# A nanobody against the strand surface of a DUF1653 protein

A surface made of β-strands poses a mixed chemical problem: there are greasy side chains to cover and backbone groups that need partners if water is displaced. This site, on a DUF1653 domain-containing protein from Neisseriaceae, also has acidic residues in its bordering loops. All structures and binding effects described here are computed rather than measured.

Target sequence: MSSNETSKPTEGFYIEASFDRIIAKEKKDREGNTYKAYYVGVIVRTEEATSLYQLKTKSPELYTKYKSGDPLRVRVMPRAFKDFLYFTIVE

Starting nanobody: EVQLVESGGGLVQAGGSLRLFCAASGFTVSSNIMAWLRQAPGKRREWVALISFSGNTAYADSVKDRFTISRDNAKNTVSLQMNSLKPEDTAIYFCARALNPGSLLWGQGTQVTVSS

This is the structural model for those sequences.
């Protein structure tokens, strides 16, 4: 294992960002029952803009160790629904 | 004014190739997550390809190794090179900008029809 392989590509779609916070949102299913969906809020800075993204997670407990501003690189799986494109973290 | 305009669609024989183009105005493609999605008749819309801020790409399994997403930052365009086309690739193809929280901005689409 080489310490110099930081440039080696890893397959998958990655979001590189700063951790912001864990977000819980109440949602309703088709029967009207409420449930909670969890997201990792992240900040992405480019030359043009600073953007906030919310990445869905099934395992919010994995992110309780992070502090705001911490660097985060996560693999995500995109999901499309009507006019929405969601990113779910692959843990 | 923010706008996405897809082009390059058409009729092609199975095994052929097409290149789709997406011209963006009102925002910079390199500062956004850009996507191609497609919708075949009677099917739900599905994502096809993604390109991130850093240029990292991803593809749906059904098109992996046949399709290539790229962008031209100078022209502010995103392209989808589609090779080895199959009749199952027949769909309206949409260029999209992923907006937070999860919304898409997308164009009118361009029809791709692959004949056997």
């Amino acid at each position: 294992m080489s310490s110099n392989e930081t440039s080696k590509p890893t397959e998958g779609f990655y979001i590189e960002a700063s951790f912001d916070r864990i977000i819980a949102k109440e949602k309703k299913d088709r029967e009207g029952n409420t449930y909670k969906a969890y997201y990792v809020g992240v900040i992405v800075r480019t030359e043009e803009a600073t953007s906030l993204y919310q990445l869905k997670t099934k395992s919010p407990e994995l992110y309780t160790k992070y502090k705001s501003g911490d660097p985060l690189r996560v693999r995500v799986m995109p999901r499309a629904f009507k006019d929405f494109l969601y990113f779910t973290i692959v843990e | 004014e923010v706008q996405l305009v897809e082009s390059g669609g058409g009729l092609v024989q199975a095994g052929g190739s097409l290149r789709l183009f997406c011209a963006a105005s009102g925002f910079t493609v390199s500062s956004n997550i850009m996507a191609w999605l497609r919708q075949a008749p009677g099917k739900r819309r599905e994502w096809v390809a993604l390109i991130s801020f850093s240029g990292n790409t991803a593809y749906a399994d059904s098109v992996k190794d046949r399709f290539t997403i790229s962008r031209d930052n100078a022209k502010n365009t995103v392209s989808l090179q589609m090779n080895s086309l199959k009749p199952e690739d027949t769909a309206i193809y949409f260029c999209a900008r992923a907006l937070n929280p999860g919304s898409l901005l997308w164009g009118q689409g361009t029809q791709v029809t692959v004949s056997s």

Numbering runs sequentially along each chain, without an antibody scheme. Mutations are always in the binder, and each step is compared with the running best.

## CDR2 and the surrounding rim

Step 1 pairs N56S with S103R. Binder N56 rests on target F13 and hydrogen-bonds to the target Y14 backbone, while binder S103 lies against target F84. Predicted binding is essentially unchanged, so the starting design stays. Serine keeps the hydrogen bond and arginine still meets F84, although the F13 contact and a salt bridge from binder K64 to target E11 disappear.

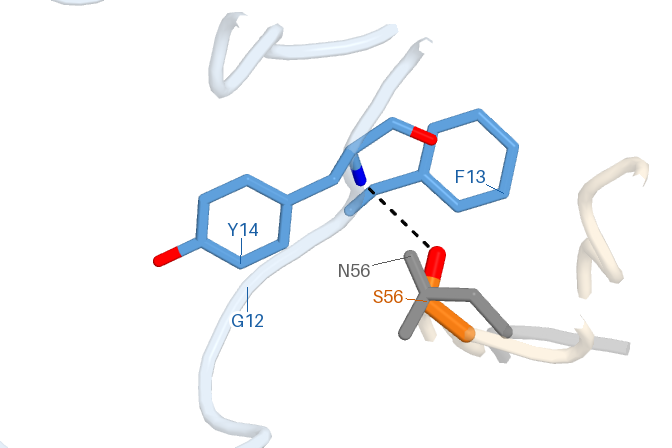
N56S beside target F13 and Y14, with the old side chain gray, the new one orange and the target blue. The close-ups each come from a single predicted structure, whose polar contacts are dashed; a bond that most other predictions lack is treated as absent in the text.

Step 2 combines L50R, T57P and L104G. Binder L50 covers target F13, P78 and F87; T57 only grazes the target; and L104 sits against target D83, F84 and L85, with a main-chain bond to D83. The design underperforms badly in silico and has no reliable docked position. A charge in a nonpolar patch, a constrained backbone and a missing leucine side chain are all plausible causes.

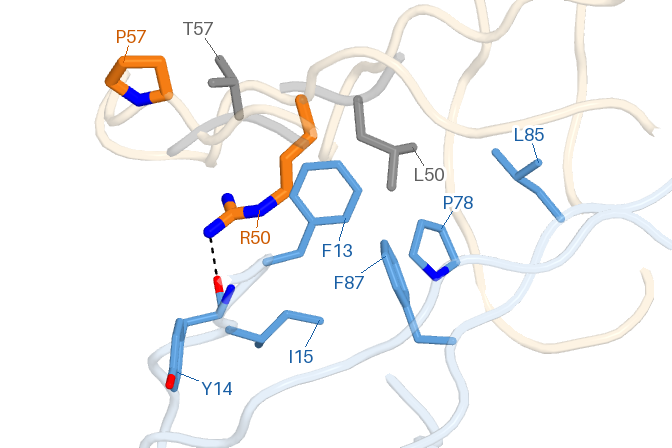
L50R and T57P with target F13, P78, L85 and F87.

Step 3 makes S31D, replacing a serine that hydrogen-bonds to target T46 and E48. The mutation is predicted to weaken binding. Aspartate keeps the T46 bond and touches target A49, but brings its negative charge close to E48, probably exchanging attraction for repulsion.

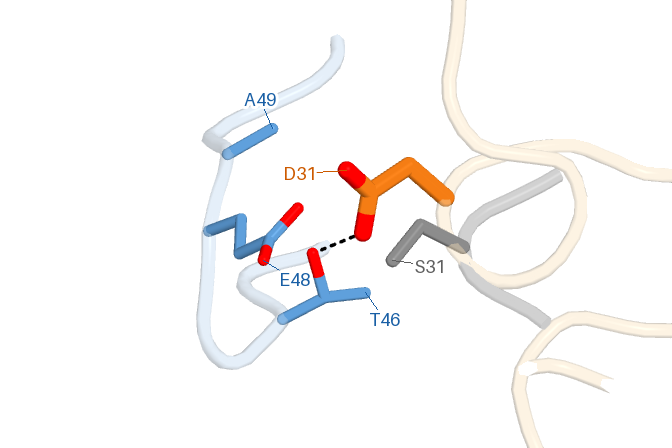
S31D near target T46, E48 and A49.

Step 4, F53W, enlarges a ring that lies on target V44 and Y53. Predicted binding holds about level. Tryptophan adds contact with target I15 and a hydrogen bond to the target E16 backbone, but these bring no clear gain, and it is not retained.

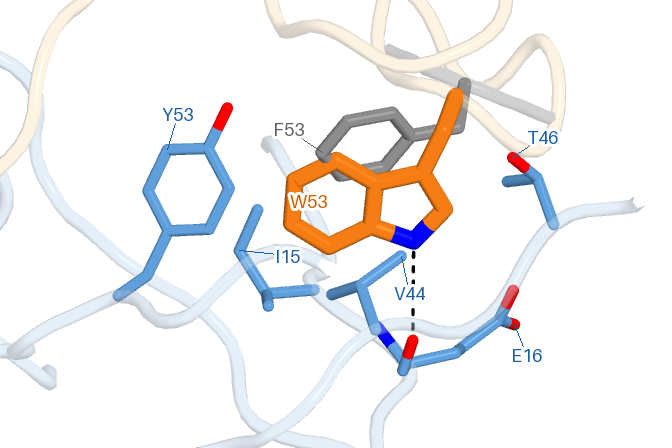
F53W among target I15, E16, V44 and Y53.

In step 5, N56M replaces the asparagine that meets target F13 and the Y14 backbone. The modelled interface deteriorates. Methionine leans on Y14 without the hydrogen bond. Since serine kept that bond and was tolerated, a small polar group seems to suit this position.

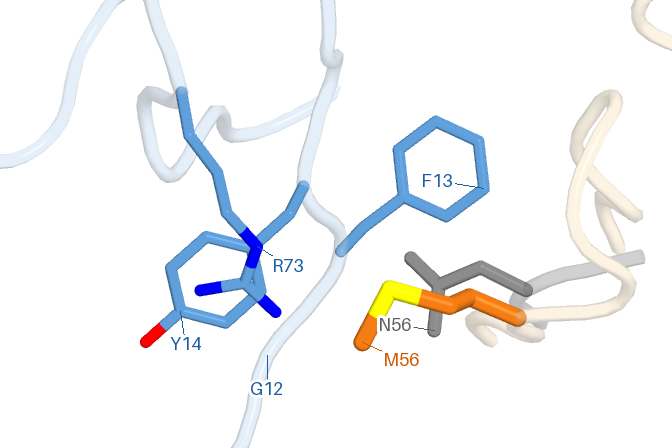
N56M beside target F13 and Y14.

## CDR3 and the central aromatic patch

Step 6 brings together F53W, P101L and S103R. Binder F53 contacts target V44 and Y53, P101 skims target K25 and Q54, and S103 meets target F84. The combination outperforms the start in silico and becomes the running best. Tryptophan again reaches target I15 and E16, and arginine stays on F84. Leucine contacts target L52 and Q54 and forms a main-chain bond with L52, plausibly using the amide hydrogen that proline lacks. The gain cannot yet be assigned to one mutation.

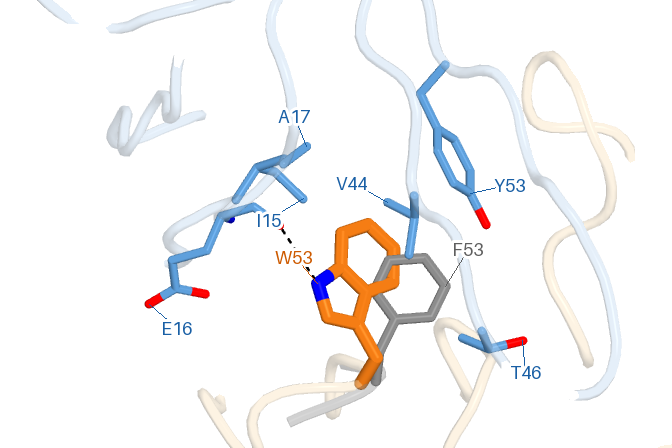
F53W with target I15, E16, V44 and Y53.

Step 7 applies the reversion L101P to that leucine on target L52 and Q54. Predicted binding hardly moves, and leucine stays. Proline still touches Q54, but binder positions 100 and 101 both lose their bonds to L52, which therefore appear dispensable here.

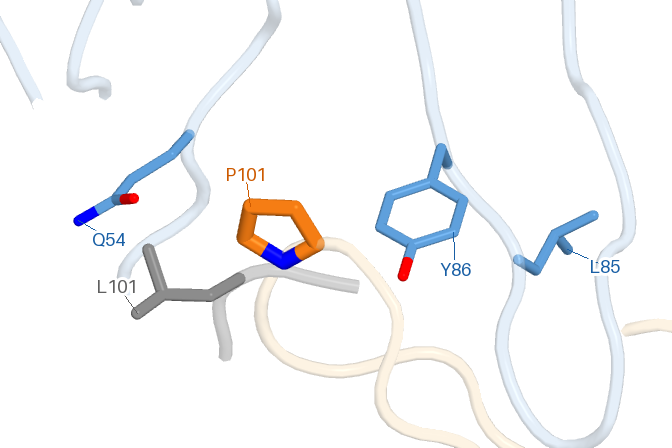
L101P near target Q54, L85 and Y86, with the old binder laid onto the new pose.

Step 8 introduces F27L, A58W and L101M. Binder F27 brushes target E48, A58 rests on target F13, and L101 engages target L52 and Q54. Together they reduce predicted binding. L27 has no lasting contact, W58 extends to target P78, and M101 shifts toward target Y39 and Y86. Binder R103 also leaves target F84. The larger side chains may disturb the fit, but their effects cannot be separated.

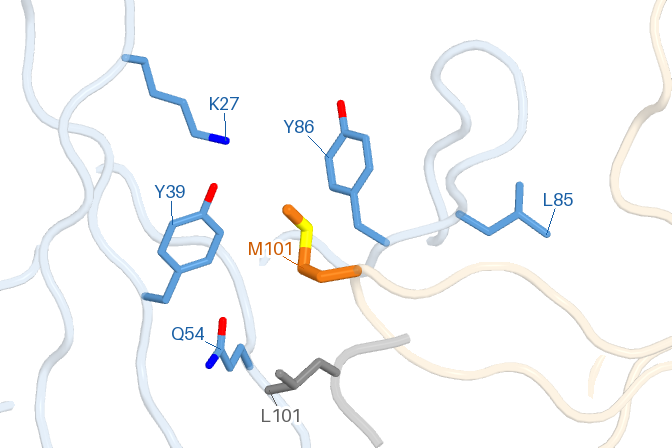
L101M near target Y39, Q54 and Y86, with the old binder laid onto the new pose.

Step 9 is N100Y, at an asparagine that touches target S51 and bonds to the target L52 backbone. The design performs about equally in silico and is not kept. Tyrosine lies along target L52, Y53 and Q54 and hydrogen-bonds to Q54, while binder L101 loses its main-chain bond, suggesting an even trade.

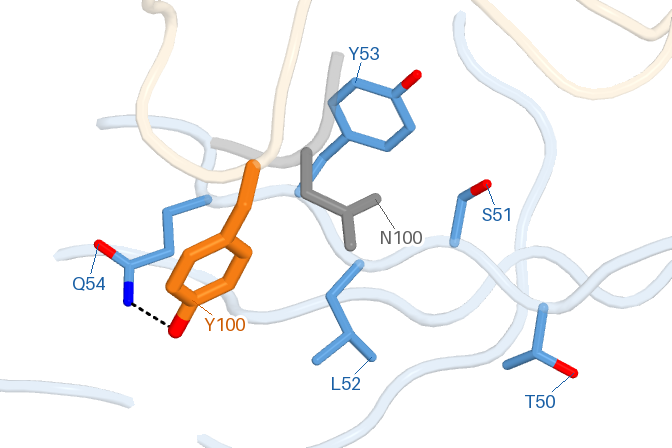
N100Y alongside target L52, Y53 and Q54.

Step 10 makes I33S, where isoleucine nestles among target F13, Y53 and F87. Predicted binding falls sharply, and no dependable pose emerges. Serine is small and polar, so it probably leaves a gap among these rings. This single mutation points to binder I33 as an anchor.

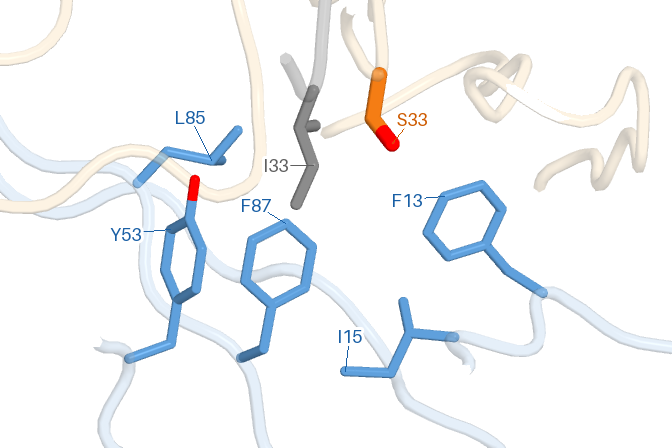
I33S among target F13, Y53 and F87.

Step 11 tests the reversion W53F, at the tryptophan spanning target I15, E16, V44 and Y53. Predicted binding is much the same, and tryptophan remains. Phenylalanine holds only V44 and Y53, which seems sufficient. Neither this reversion nor L101P singles out the source of the gain in step 6.

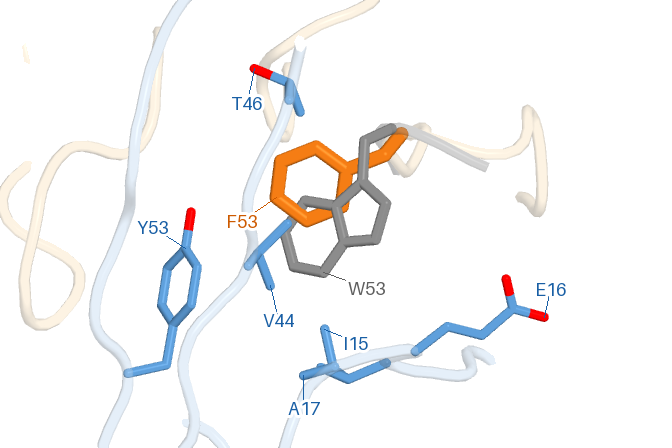
W53F among target I15, E16, V44 and Y53.

Step 12 makes A98V, at an alanine whose backbone hydrogen-bonds to target Y53. The modelled interface improves greatly, giving a new running best. Valine itself only grazes target Y53 and L85. Elsewhere, binder W47 gains contact with L85 and W53 gains a bond to target E16, while I33 loses target F87. These contacts do not explain so large a gain; valine may support the base of CDR3 from within.

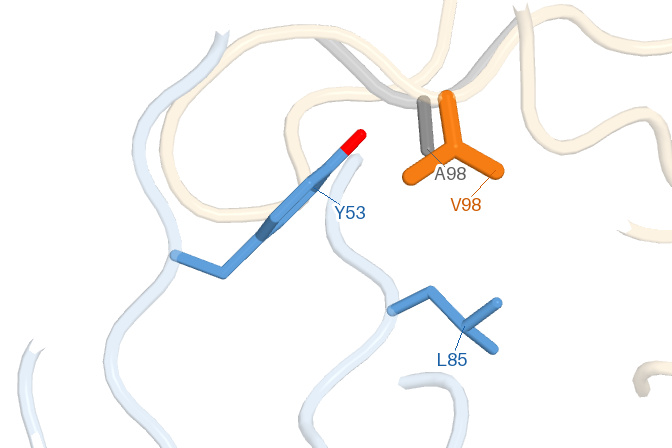
A98V near target Y53 and L85.

## The edges of the site

Step 13 couples N32Y with N56S. Binder N32 barely reaches target E48, and N56 contacts target F13 and Y14, bonding to the latter's backbone. The pair is predicted to strengthen binding and is carried forward. Tyrosine settles on target A49, serine preserves the Y14 bond, and binder I33 regains target F87. The added aromatic packing may help, though neither mutation is tested alone.

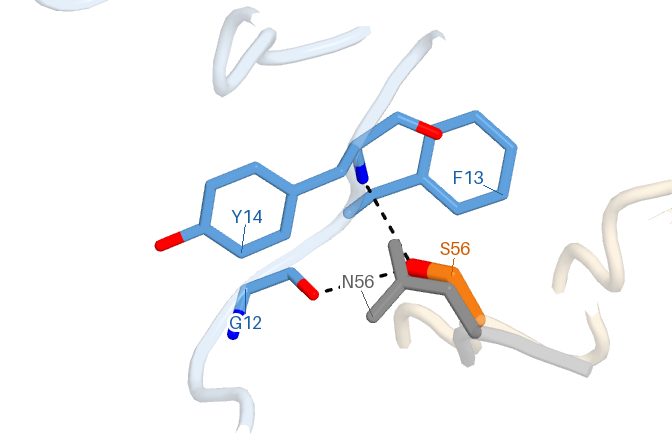
N56S beside target G12, F13 and Y14.

Step 14 combines N100H, L101I and R103Y. Binder N100 and L101 both bond to the target L52 backbone, L101 also touches target Q54, and R103 lies on target F84. The modelled interface deteriorates severely. Histidine meets target S51 instead of L52, isoleucine keeps the main-chain bond but loses Q54, and tyrosine stays on F84. Losing the N100 bond cost little earlier, so the contacts leave the size of this drop unexplained.

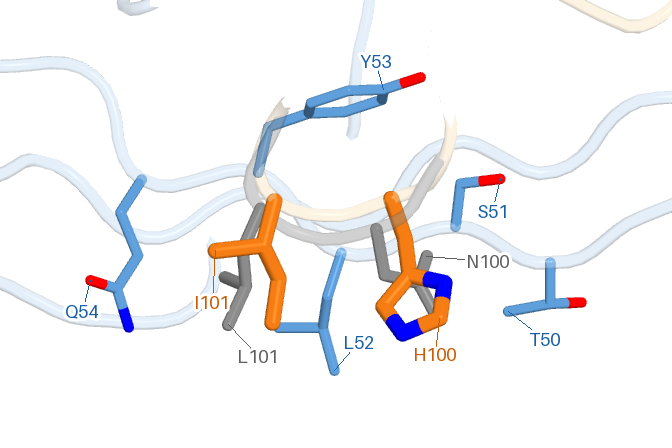
L101I and N100H along target S51, L52 and Q54.

## Binder position 104 and the target's D83 turn

Step 15 makes L104F. The leucine fits against target D83, F84 and L85 and shares a main-chain bond with D83. Predicted binding is greatly reduced. Phenylalanine retains only L85, suggesting that a rigid ring cannot fit where the branched leucine does.

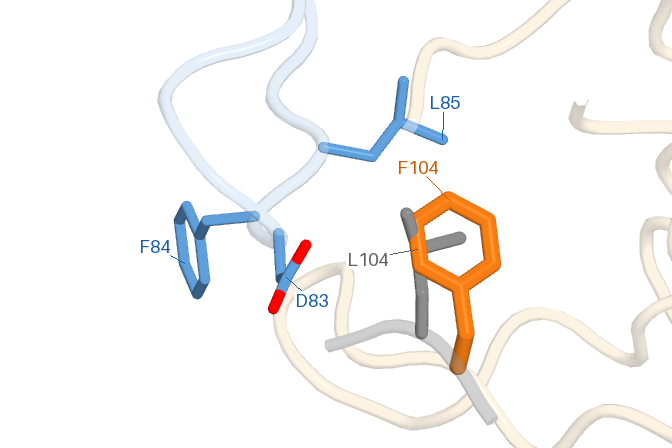
L104F beside target D83, F84 and L85.

Step 16 replaces the same leucine through L104W. This underperforms in silico, though less severely. Tryptophan touches target L85 and hydrogen-bonds to the target D83 backbone, perhaps partly compensating, but it no longer packs against D83 or F84.

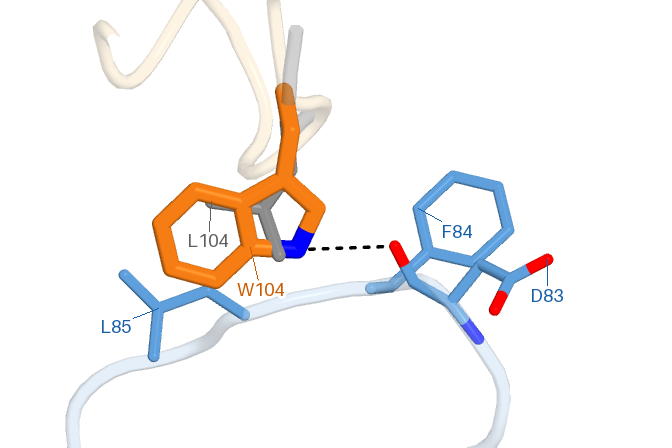
L104W beside target D83, F84 and L85.

Step 17 pairs A58S, at the alanine on target F13, with L104T, at the leucine in the D83 turn. Predicted binding is reduced. Serine still meets F13. Threonine keeps the main-chain bond, adds another bond to the D83 backbone and touches target L85, but loses the packing on D83 and F84. Hydrogen bonds may not replace leucine's shape, although A58S could contribute.

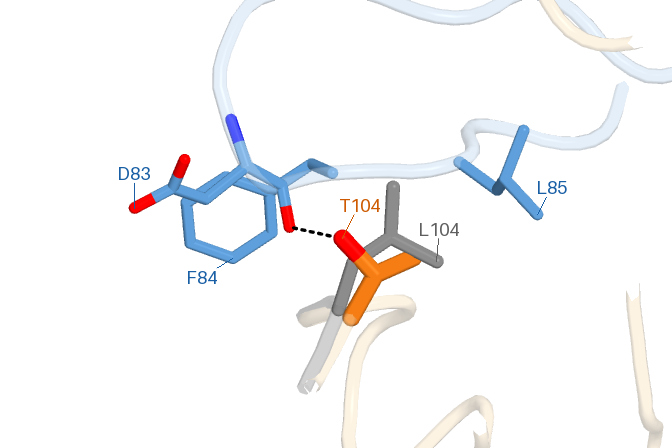
L104T beside target D83, F84 and L85.

Step 18 combines S31D, L101G and L104N. Binder S31 engages target T46 and E48, L101 meets target L52 and Q54, and L104 fills the D83 turn. The set is predicted to weaken binding substantially. Aspartate gains hydrogen bonds but again crowds the charge of E48, glycine makes no persistent contact, and asparagine scarcely reaches D83. Repulsion and lost packing probably add up.

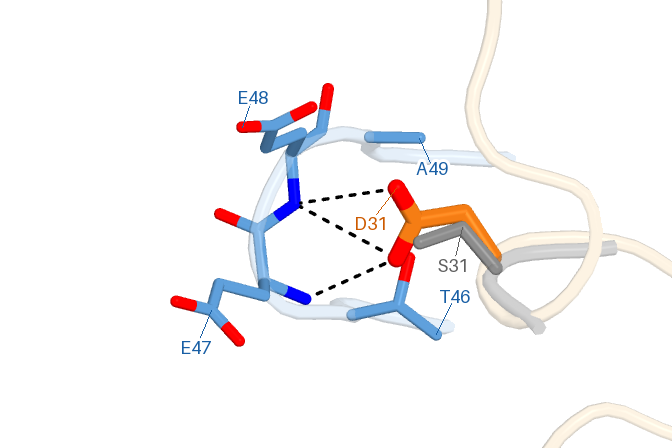
S31D near target T46, E47, E48 and A49.

## What this target wants from a binder

The best design is that of step 13, carrying N32Y, F53W, N56S, A98V, P101L and S103R. It far outperforms the start in silico, with a confidently modelled interface.

Final nanobody: EVQLVESGGGLVQAGGSLRLFCAASGFTVSSYIMAWLRQAPGKRREWVALISWSGSTAYADSVKDRFTISRDNAKNTVSLQMNSLKPEDTAIYFCARVLNLGRLLWGQGTQVTVSS

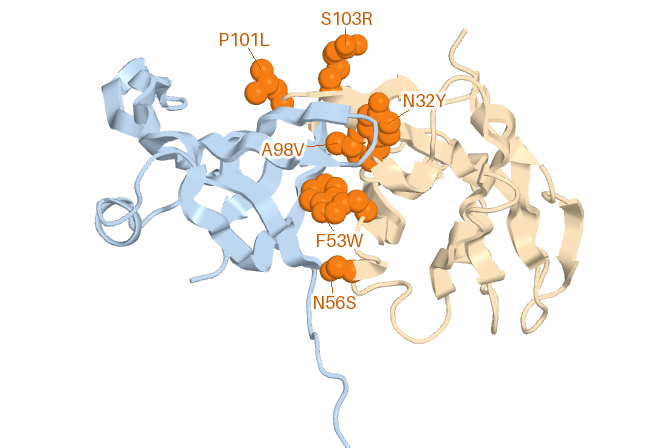
The whole final complex, with the target pale blue, the binder pale orange and side chains that differ from the start as orange spheres.

The predictions favor a nonpolar centre, with binder I33 among target F13, Y53 and F87 and binder L50 alongside, though the evidence for L50 comes from a combined change. They favor leucine at binder 104 against target D83 to L85, next to the main-chain bond between binder G102 and target L85. Valine at binder 98 gives the clearest single improvement despite little direct contact.

Around that centre, the models accept phenylalanine or tryptophan at binder 53 and prefer a small polar residue at 56 that can bond to the target Y14 backbone. Tyrosine at binder 32 is favored together with S56. Positions 100, 101 and 103 tolerate some substitutions, but not every combination.

The predictions argue against a negative charge at binder 31 near target E48, a small polar residue at 33, methionine at 56, and aromatic or smaller replacements for L104. Extra contacts alone often bring no predicted gain.